Biochemist: The target is a putative WhiB transcription factor from Mycobacteriaceae.

Its sequence is: MSRTLGSSPRVSPCPPCHAEPDRWFDREDRSVALRGCLACPVRGWCAREALRTRACWGMWAGVWIDGQHRDAIGYLRSVAAAPLTPVVLHRPNSMADKVAPQRRYASASPHALIAARSSGHCEVMLDGCRYSGDVLLSRITGFPEPDLPTAAHGFLACTPCQSRLEQPARIAVRELGYRLHSPTEALTAPFYWRQSGWAILDPGGQLHASTGARHRRAS

The starting minibinder is: LEEEALIFAVIKPKYYKTVEELREYVRLLLIFYFPGKDYSKEYVDEVIEYAAEKMSPEEAEHALKLLEQ

Modelled complex:
């Protein structure tokens, strides 16, 4: 299957994959390609094109396709349906409190929004991460995953990362935002996103870069 | 008020033991979906009461019982 970069809509800035397209097809560059797709202004269009053309390999809209388009369909549909704002986590957004109402998200399930946010990838990415979004985890002690109130209350993890999060003596799960005590905390507690930066997870599935100041030691 | 209450279909009152926890959660959701103003306790209570009309009877009863505290 071949796709040319010339078929994408014209945008400014150009999609990240245009600079180094081979990296989007190389398993070893998966984390770089994923970060690029998270920041891509045409991610939704890219997901629709991958579905339309039955893309069979590579990183499309943040979804990794490993020879079986069927496995990617659900994630691509979630990305295509969600109005995603490009995110650059190393530049915290001081204007995040000026968010307009997002009625489009009111009908989407928390699971569908998390699928779009993660694009089917682990959202923790500790050492030894396998990148796959194997399990949906609740951020809230005692909250079953089927009952998550919003997309801010859960995240995907690979099985190895899940196992490490169950060892709190070795991982500061509360300070990193992975395990909290109440649904209210999830709306304000920074989450250490993919070991690359702090983010607030919002109820509509968007990420807002954060400084992580809430997790400093009290002194 | 009516528009604000529609987003509270995601409120899960059974997960709150105190009215203060429920109020704070509702206030933060209001700030998220309808930014630009402060929400008083009384306004939050009105939103919860209005949203209870749209909940299942079991959830509505729990939410209203919390407000009686």
């Amino acid at each position: 299957m071949s796709r040319t970069l010339g078929s994408s809509p014209r945008v400014s800035p150009c999609p990240p994959c245009h600079a180094e397209p081979d990296r989007w097809f190389d398993r070893e560059d998966r984390s770089v390609a994923l970060r690029g797709c998270l920041a891509c202004p045409v991610r939704g269009w890219c997901a629709r094109e991958a579905l339309r053309t039955r893309a069979c390999w590579g990183m499309w809209a943040g979804v990794w396709i490993d020879g079986q388009h069927r496995d990617a369909i659900g994630y691509l549909r979630s990305v295509a349906a969600a109005p995603l704002t490009p995110v650059v986590l190393h530049r915290p957004n001081s204007m995040a409190d000026k968010v307009a109402p997002q009625r489009r998200y009111a009908s989407a399930s928390p699971h569908a929004l998390i699928a779009a946010r993660s694009s089917g990838h682990c959202e923790v990415m500790l050492d030894g991460c396998r990148y796959s979004g194997d399990v949906l985890l609740s951020r809230i002690t005692g909250f079953p995953e089927p009952d998550l109130p919003t997309a801010a209350h859960g995240f995907l993890a690979c099985t190895p990362c899940q196992s490490r999060l169950e060892q709190p003596a070795r991982i500061a799960v509360r300070e990193l935002g992975y395990r909290l005590h109440s649904p209210t905390e999830a709306l304000t507690a920074p989450f250490y996103w993919r070991q690359s930066g702090w983010a607030i997870l919002d109820p509509g599935g968007q990420l807002h870069a954060s400084t992580g100041a809430r997790h400093r030691r009290a002194s | 008020l009516e528009e604000e209450a529609l987003i509270f279909a995601v409120i899960k009152p059974k997960y709150y033991k105190t009215v203060e926890e429920l109020r704070e959660y509702v206030r933060l959701l209001l700030i998220f979906y309808f930014p630009g103003k402060d929400y008083s306790k009384e306004y939050v209570d009105e939103v919860i009461e209005y949203a209870a009309e749209k909940m299942s009877p079991e959830e509505a009863e729990h939410a209203l019982k919390l407000l009686e505290q």

Structural biologist: Every structure and every mutation's effect here is a computed prediction, not a measurement.

Biochemist: Does the binder mutation K12R strengthen or weaken the complex?

Structural biologist: It is predicted to weaken it. This loop position keeps its positive charge but gains a broader tip. Neither sequence can be placed reliably on the target, so no contact explains the difference.

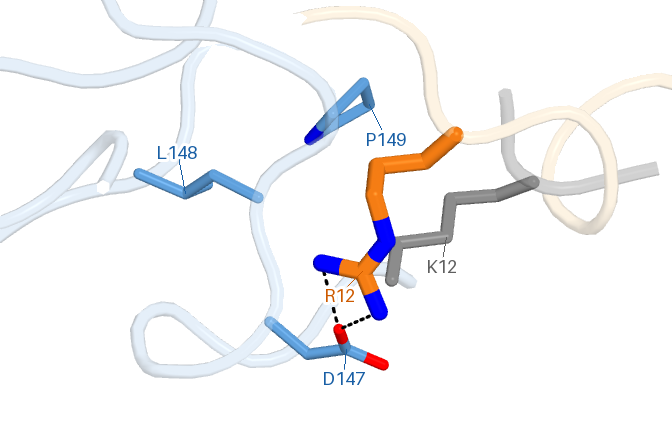
K12R with target D147, L148 and P149, showing the old side chain in gray, the new in orange and the target's residues in blue. In every panel, a dashed line is a polar contact in that particular model; the text follows the consensus of the predictions, so the two can differ.

Biochemist: Is binding enhanced in the E24D/F34R/P35A variant?

Structural biologist: No, predicted binding is diminished. An acid in helix 2 gets shorter, while the following loop trades an aromatic ring for a charge and loses a rigid proline. The placement remains uncertain.

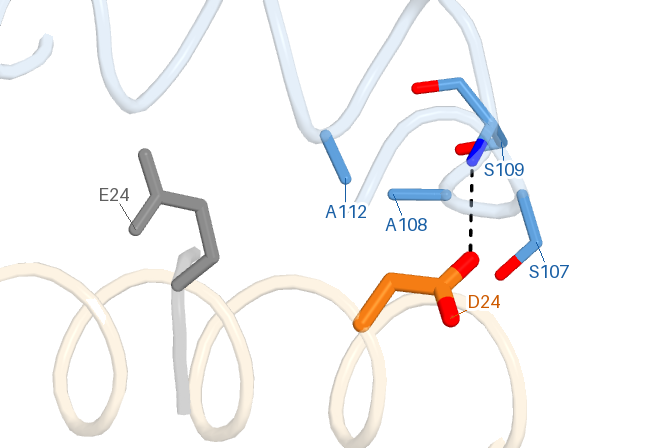
E24D with target S107, A108, S109 and A112.

Biochemist: Would the binder bind better or worse after K12N/Y15W?

Structural biologist: Worse, by the prediction. The loop between helices 1 and 2 loses a positive charge and gains a larger ring, with no dependable contacts to show which matters.

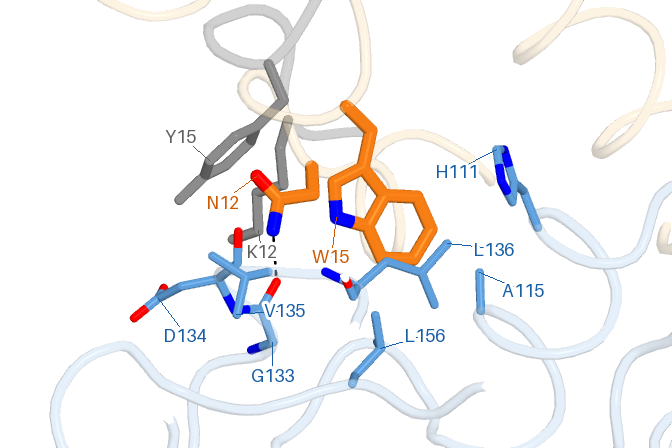
K12N/Y15W with target residues including H111, D134, V135 and L136.

Biochemist: Is Y25F/F32R likely to hurt the interaction?

Structural biologist: Yes, it is expected to. Helix 2 loses a hydroxyl at one position and swaps a nonpolar ring for a charge at another. How it meets the target is still unresolved.

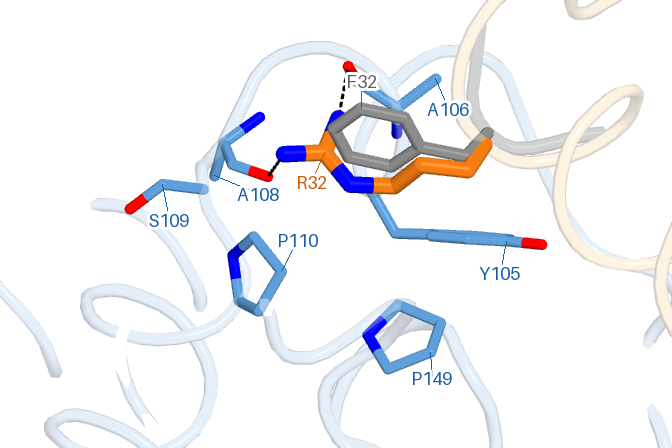
F32R with target residues including Y105, A106, P110 and P149.

Biochemist: Does E24N/Y25W give better affinity than the working design, still the starting sequence?

Structural biologist: No, poorer predicted affinity. Neutralizing the helix 2 acid and enlarging its aromatic neighbor does not settle the binder anywhere.

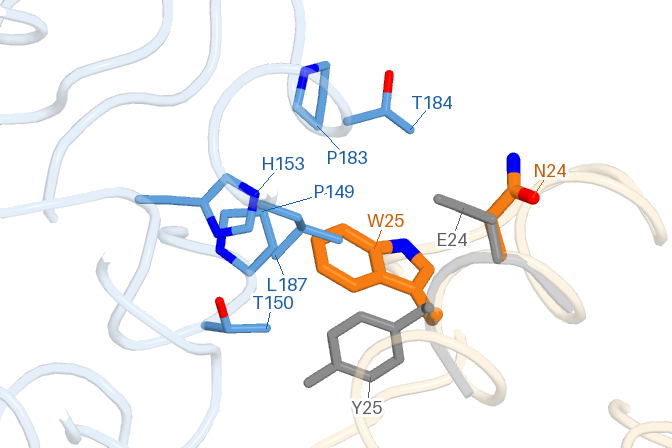
E24N/Y25W with target residues including H153, P183, T184 and L187.

Biochemist: Does K12Q/Y15V make the complex stronger or weaker?

Structural biologist: Weaker, as modelled. The first loop again loses its charge at position 12, this time with a small branched residue at 15. The geometry is too uncertain to supply a reason.

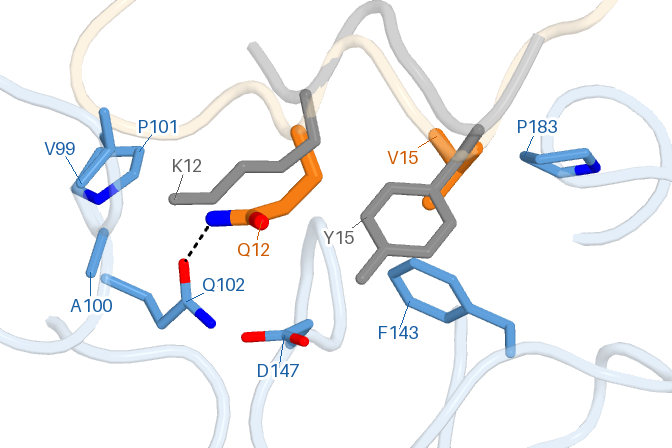
K12Q/Y15V with target residues including P101, F143, D147 and P183.

Biochemist: Does F32Y/F34Y/P35R enhance binding?

Structural biologist: No, computed binding falls. Two rings around the end of helix 2 gain hydroxyls, and a loop proline becomes a flexible, charged arginine. No clear binding mode emerges.

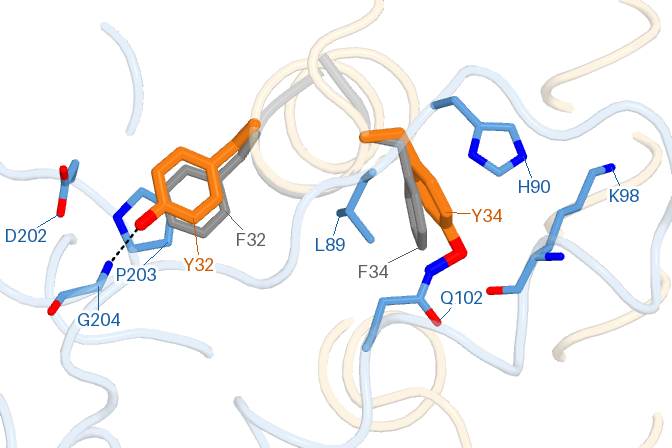
F32Y/F34Y with target residues including Q102, D202, P203 and G204.

Biochemist: Is binding better or worse with Y25A/L29A/F34Y?

Structural biologist: It is predicted to be worse. The alanines strip nonpolar surface from one face of helix 2, and the loop ring gains a hydroxyl. Having less surface to bury may matter, but there are no trustworthy contacts to confirm that.

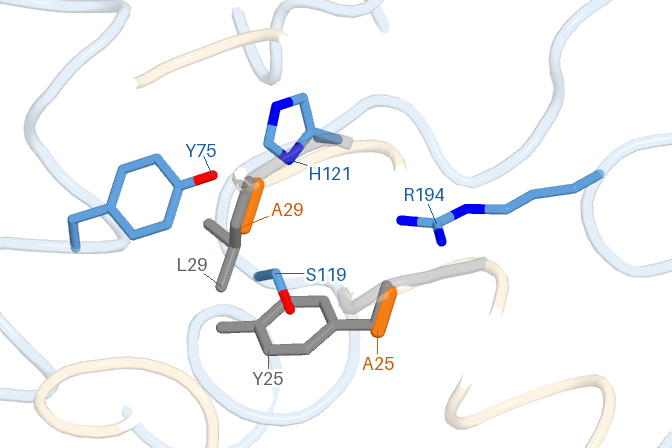
Y25A/L29A with target Y75, S119, H121 and R194.

Biochemist: Would V10A/Y16K/L28M harm the interaction?

Structural biologist: Yes, the prediction says so. The first loop loses bulk and exchanges a ring for a charge, while helix 2 gains a flexible methionine. The binder's position stays undefined, and the starting sequence remains the working design.

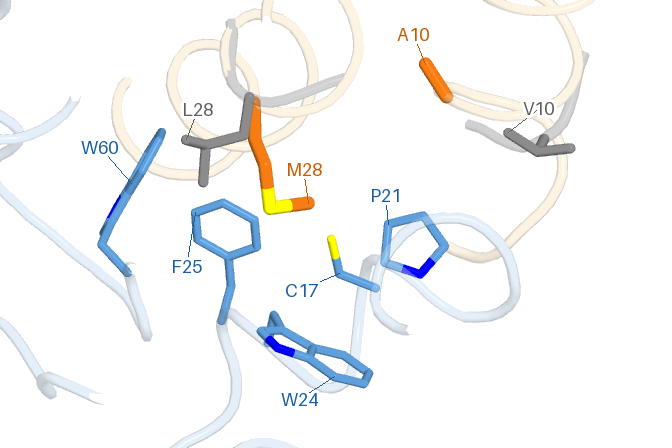
V10A/L28M with target residues including W24, F25 and W60.

Biochemist: Does Y16F improve on the working design's affinity?

Structural biologist: Yes, predicted affinity is better. The previously unsettled binder now has a defined position, with its loop residue F16 against target P183. Only a hydroxyl is removed, which suggests that a wholly nonpolar ring suits this proline surface. Y16F is carried forward.

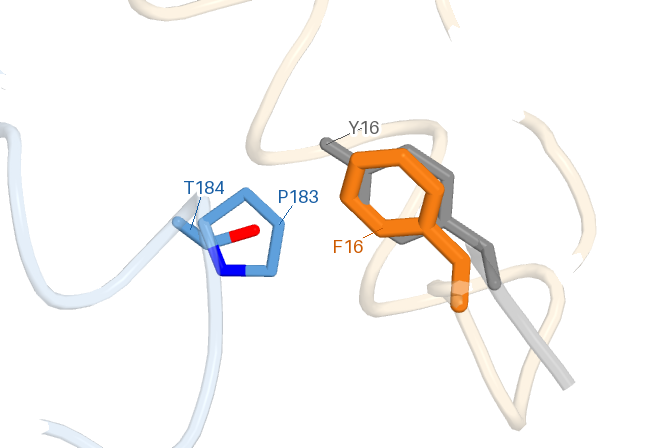
Y16F with target P183 and T184.

Biochemist: Does L6K/Y25L/Y33W strengthen or weaken that complex?

Structural biologist: It strengthens the modelled complex. In helix 2, binder Y33 meets only target P203, whereas W33 spreads across R104, Y105, A106, P203 and G204. Binder L25 keeps the tyrosine's contacts with target P183 and T184, exchanging H153 and L187 for P149. In helix 1, K6 just grazes target Y105, where L6 has no consistent partner.

The binder also shifts. Its V10 reaches target P110, and its Y15 lies against target D147 and hydrogen bonds to it. Binder E21 loses hydrogen bonds to target S182 and T184, and binder L29 leaves target L187. Tryptophan's broad ring plausibly helps, but its share cannot be separated out. All three mutations join the working design.

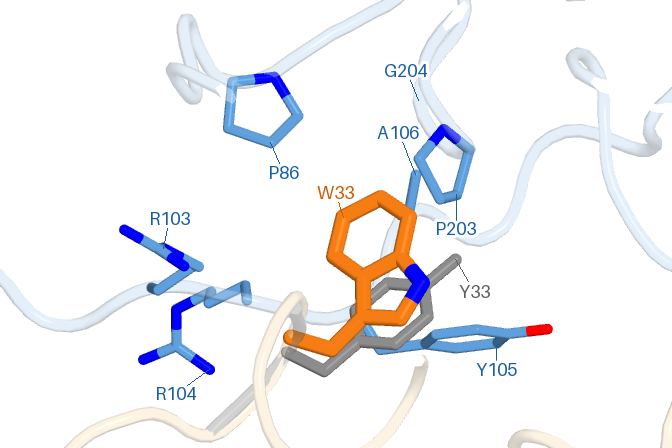
Y33W with target residues including R104, Y105, A106, P203 and G204.

Biochemist: Is binding enhanced by V10G/F16Y/W33Y?

Structural biologist: No, predicted binding is greatly diminished, and the binder loses its defined position. Glycine removes the side chain touching target P110, a hydroxyl returns to the ring against target F143 and P183, and the broad tryptophan shrinks. Any of these could disrupt the packing.

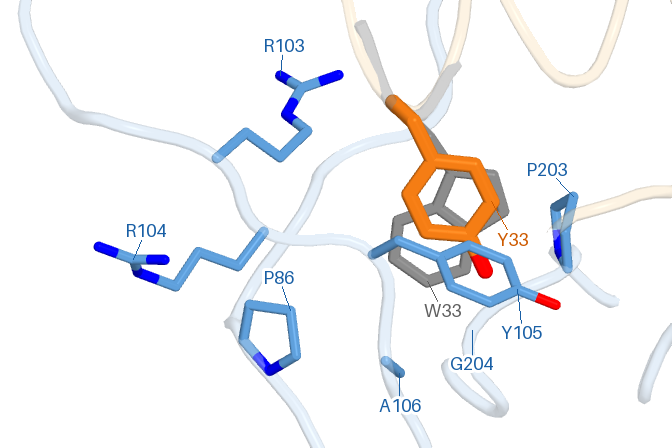
W33Y with target residues including R104, Y105, A106 and P203.

Biochemist: Would it bind better or worse after L25Q/P35D?

Structural biologist: Far worse in the prediction, with no reliable placement. Binder L25 nestles against target P149, P183 and T184, a largely nonpolar patch that may suit an amide poorly. Binder P35 has no lasting target contact, though aspartate could alter its loop.

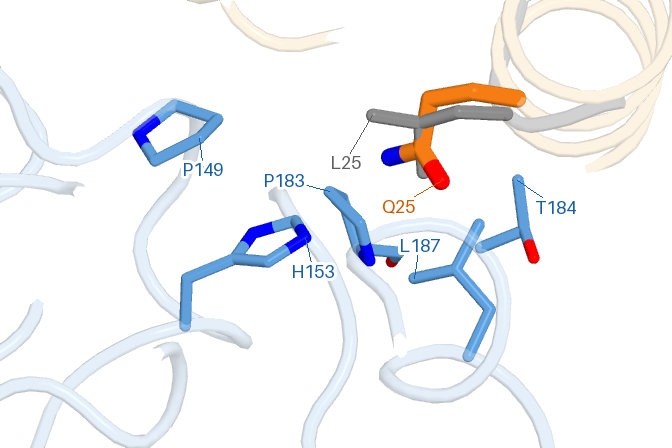
L25Q with target P149, H153, P183, T184 and L187.

Biochemist: Is L29F likely to hurt the interaction?

Structural biologist: Yes, it is expected to hurt badly. L29, in helix 2, fits against target T150 and P203, and with phenylalanine the binder no longer settles. Both side chains are hydrophobic, so size or shape is the likely problem.

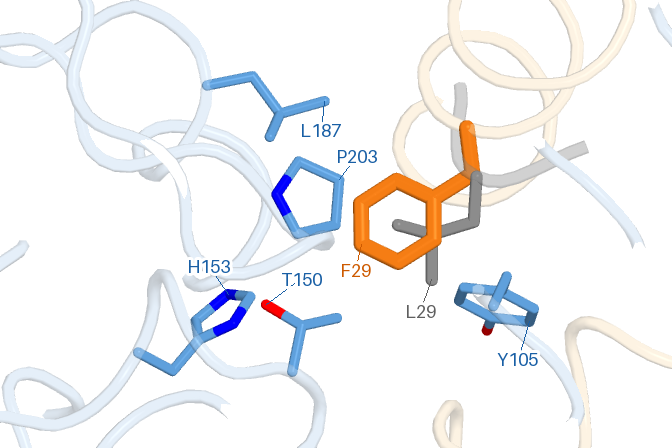
L29F with target Y105, T150, H153, L187 and P203.

Biochemist: Does E24T give better affinity than the working design?

Structural biologist: No, far poorer computed affinity. Both residues touch target T184, so the contacts don't explain it. The lost charge or threonine's weaker preference for helices might contribute.

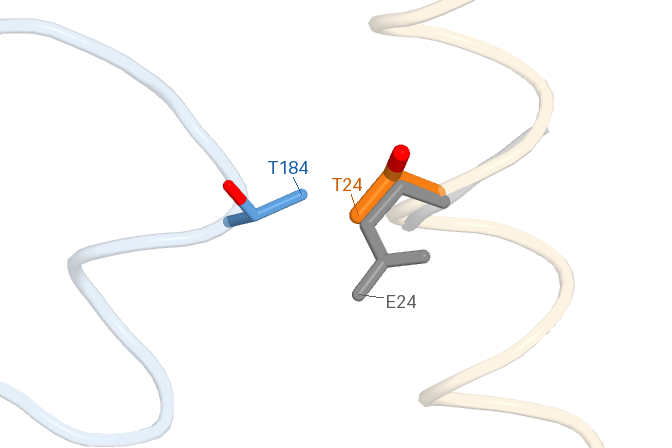
E24T with target T184.

Biochemist: Does K12F/D38E strengthen or weaken the complex?

Structural biologist: It weakens the predicted complex. Binder F12 touches target D147 as lysine does, but cannot complement its negative charge. Neither acid at loop position 38 engages the target consistently. The binder shifts, separating its I7 from target Y105 and its V10 from target P110, which may add to the cost.

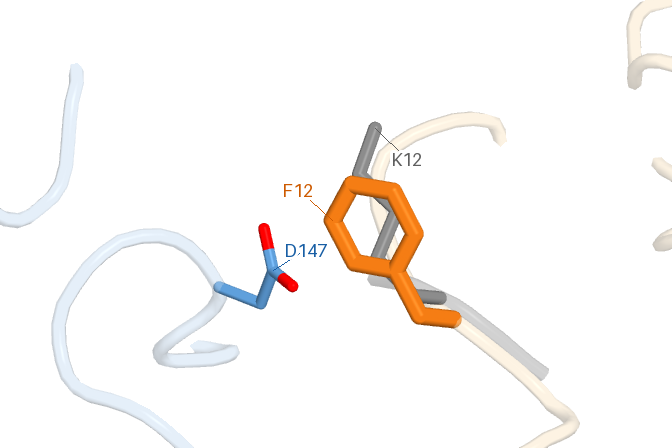
K12F with target D147.

Biochemist: Does the F16Y/E21Q/L29Y variant enhance binding?

Structural biologist: No, modelled binding drops sharply and the placement becomes uncertain. Binder E21 only brushes target S182, P183 and T184. The hydroxyl at binder position 16 and an aromatic ring at 29 each fare poorly in single comparisons, so they are likelier causes than the lost charge.

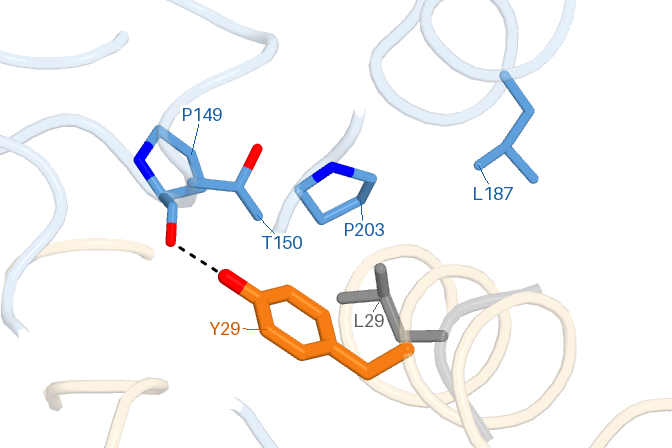
L29Y with target P149, T150, L187 and P203.

Biochemist: Would the binder do better or worse with V10S/I31E?

Structural biologist: Its predicted binding is far better. Loop residue S10 keeps valine's contact with target P110. In helix 2, I31 skims target R103, while E31 has no steady partner, so there is no evident salt bridge. Binder A9 gains contact with target S107, and binder F34 with target R103. Binder W33 trades target R104 for P101, and binder I7 leaves target Y105.

A smaller loop residue and a polar group at a probably exposed position may let the binder seat better, but neither is tested alone. Both are kept.

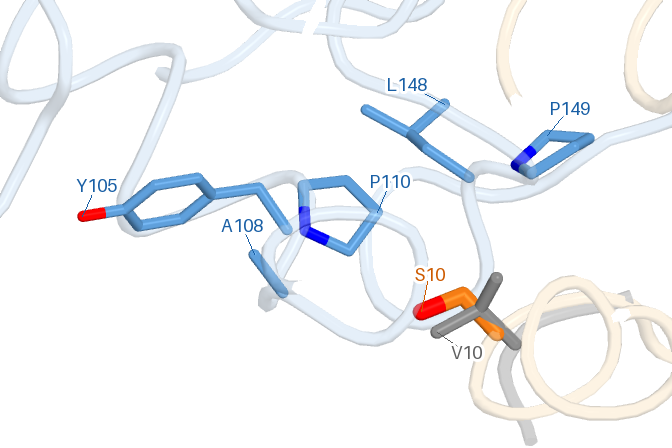
V10S with target Y105, A108, P110, L148 and P149.

Biochemist: Which design is best overall?

Structural biologist: The one carrying L6K/V10S/Y16F/Y25L/I31E/Y33W, which has a confidently modelled interface and far better predicted binding than the start.

Its sequence is: LEEEAKIFASIKPKYFKTVEELRELVRLLLEFWFPGKDYSKEYVDEVIEYAAEKMSPEEAEHALKLLEQ

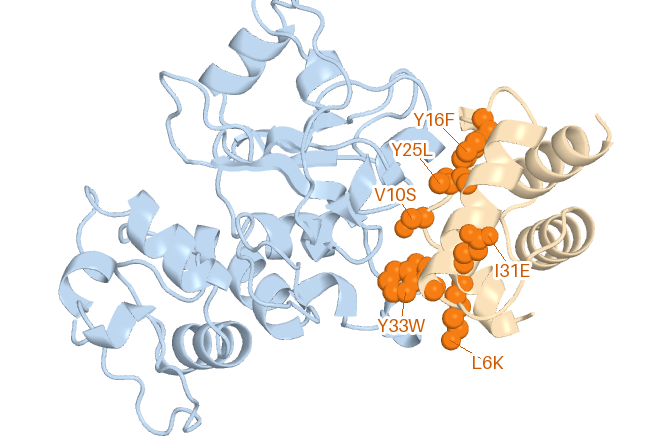
The whole final complex, with the target pale blue, the binder pale orange and side chains that differ from the start as orange spheres.

Biochemist: What does this target want from a binder?

Structural biologist: The predictions favor closely fitted nonpolar side chains against its proline-rich surface. On binder helix 2, L25 and L28 cover the patch around target T184 and L187, with L25 also reaching P149 and P183. Binder L29 meets target T150 and P203. Large rings follow: binder F32 and W33 both lie against target P101 and P203, and F34, in the next loop, meets target R103.

In the binder's first loop, the favored design has a hydroxyl-free F16 against target F143 and P183, Y15 hydrogen bonding to target D147, and K12 beside that same acid. Small residues at binder 9 and 10 meet target S107 and P110, with S10 favored in combination with E31.

The predictions argue against tyrosine at binder position 16, an aromatic ring at 29 and threonine in place of E24. Glycine at 10, phenylalanine at 12, glutamine at 25 and tyrosine at 33 also look unfavorable, though that evidence comes only from combined mutations.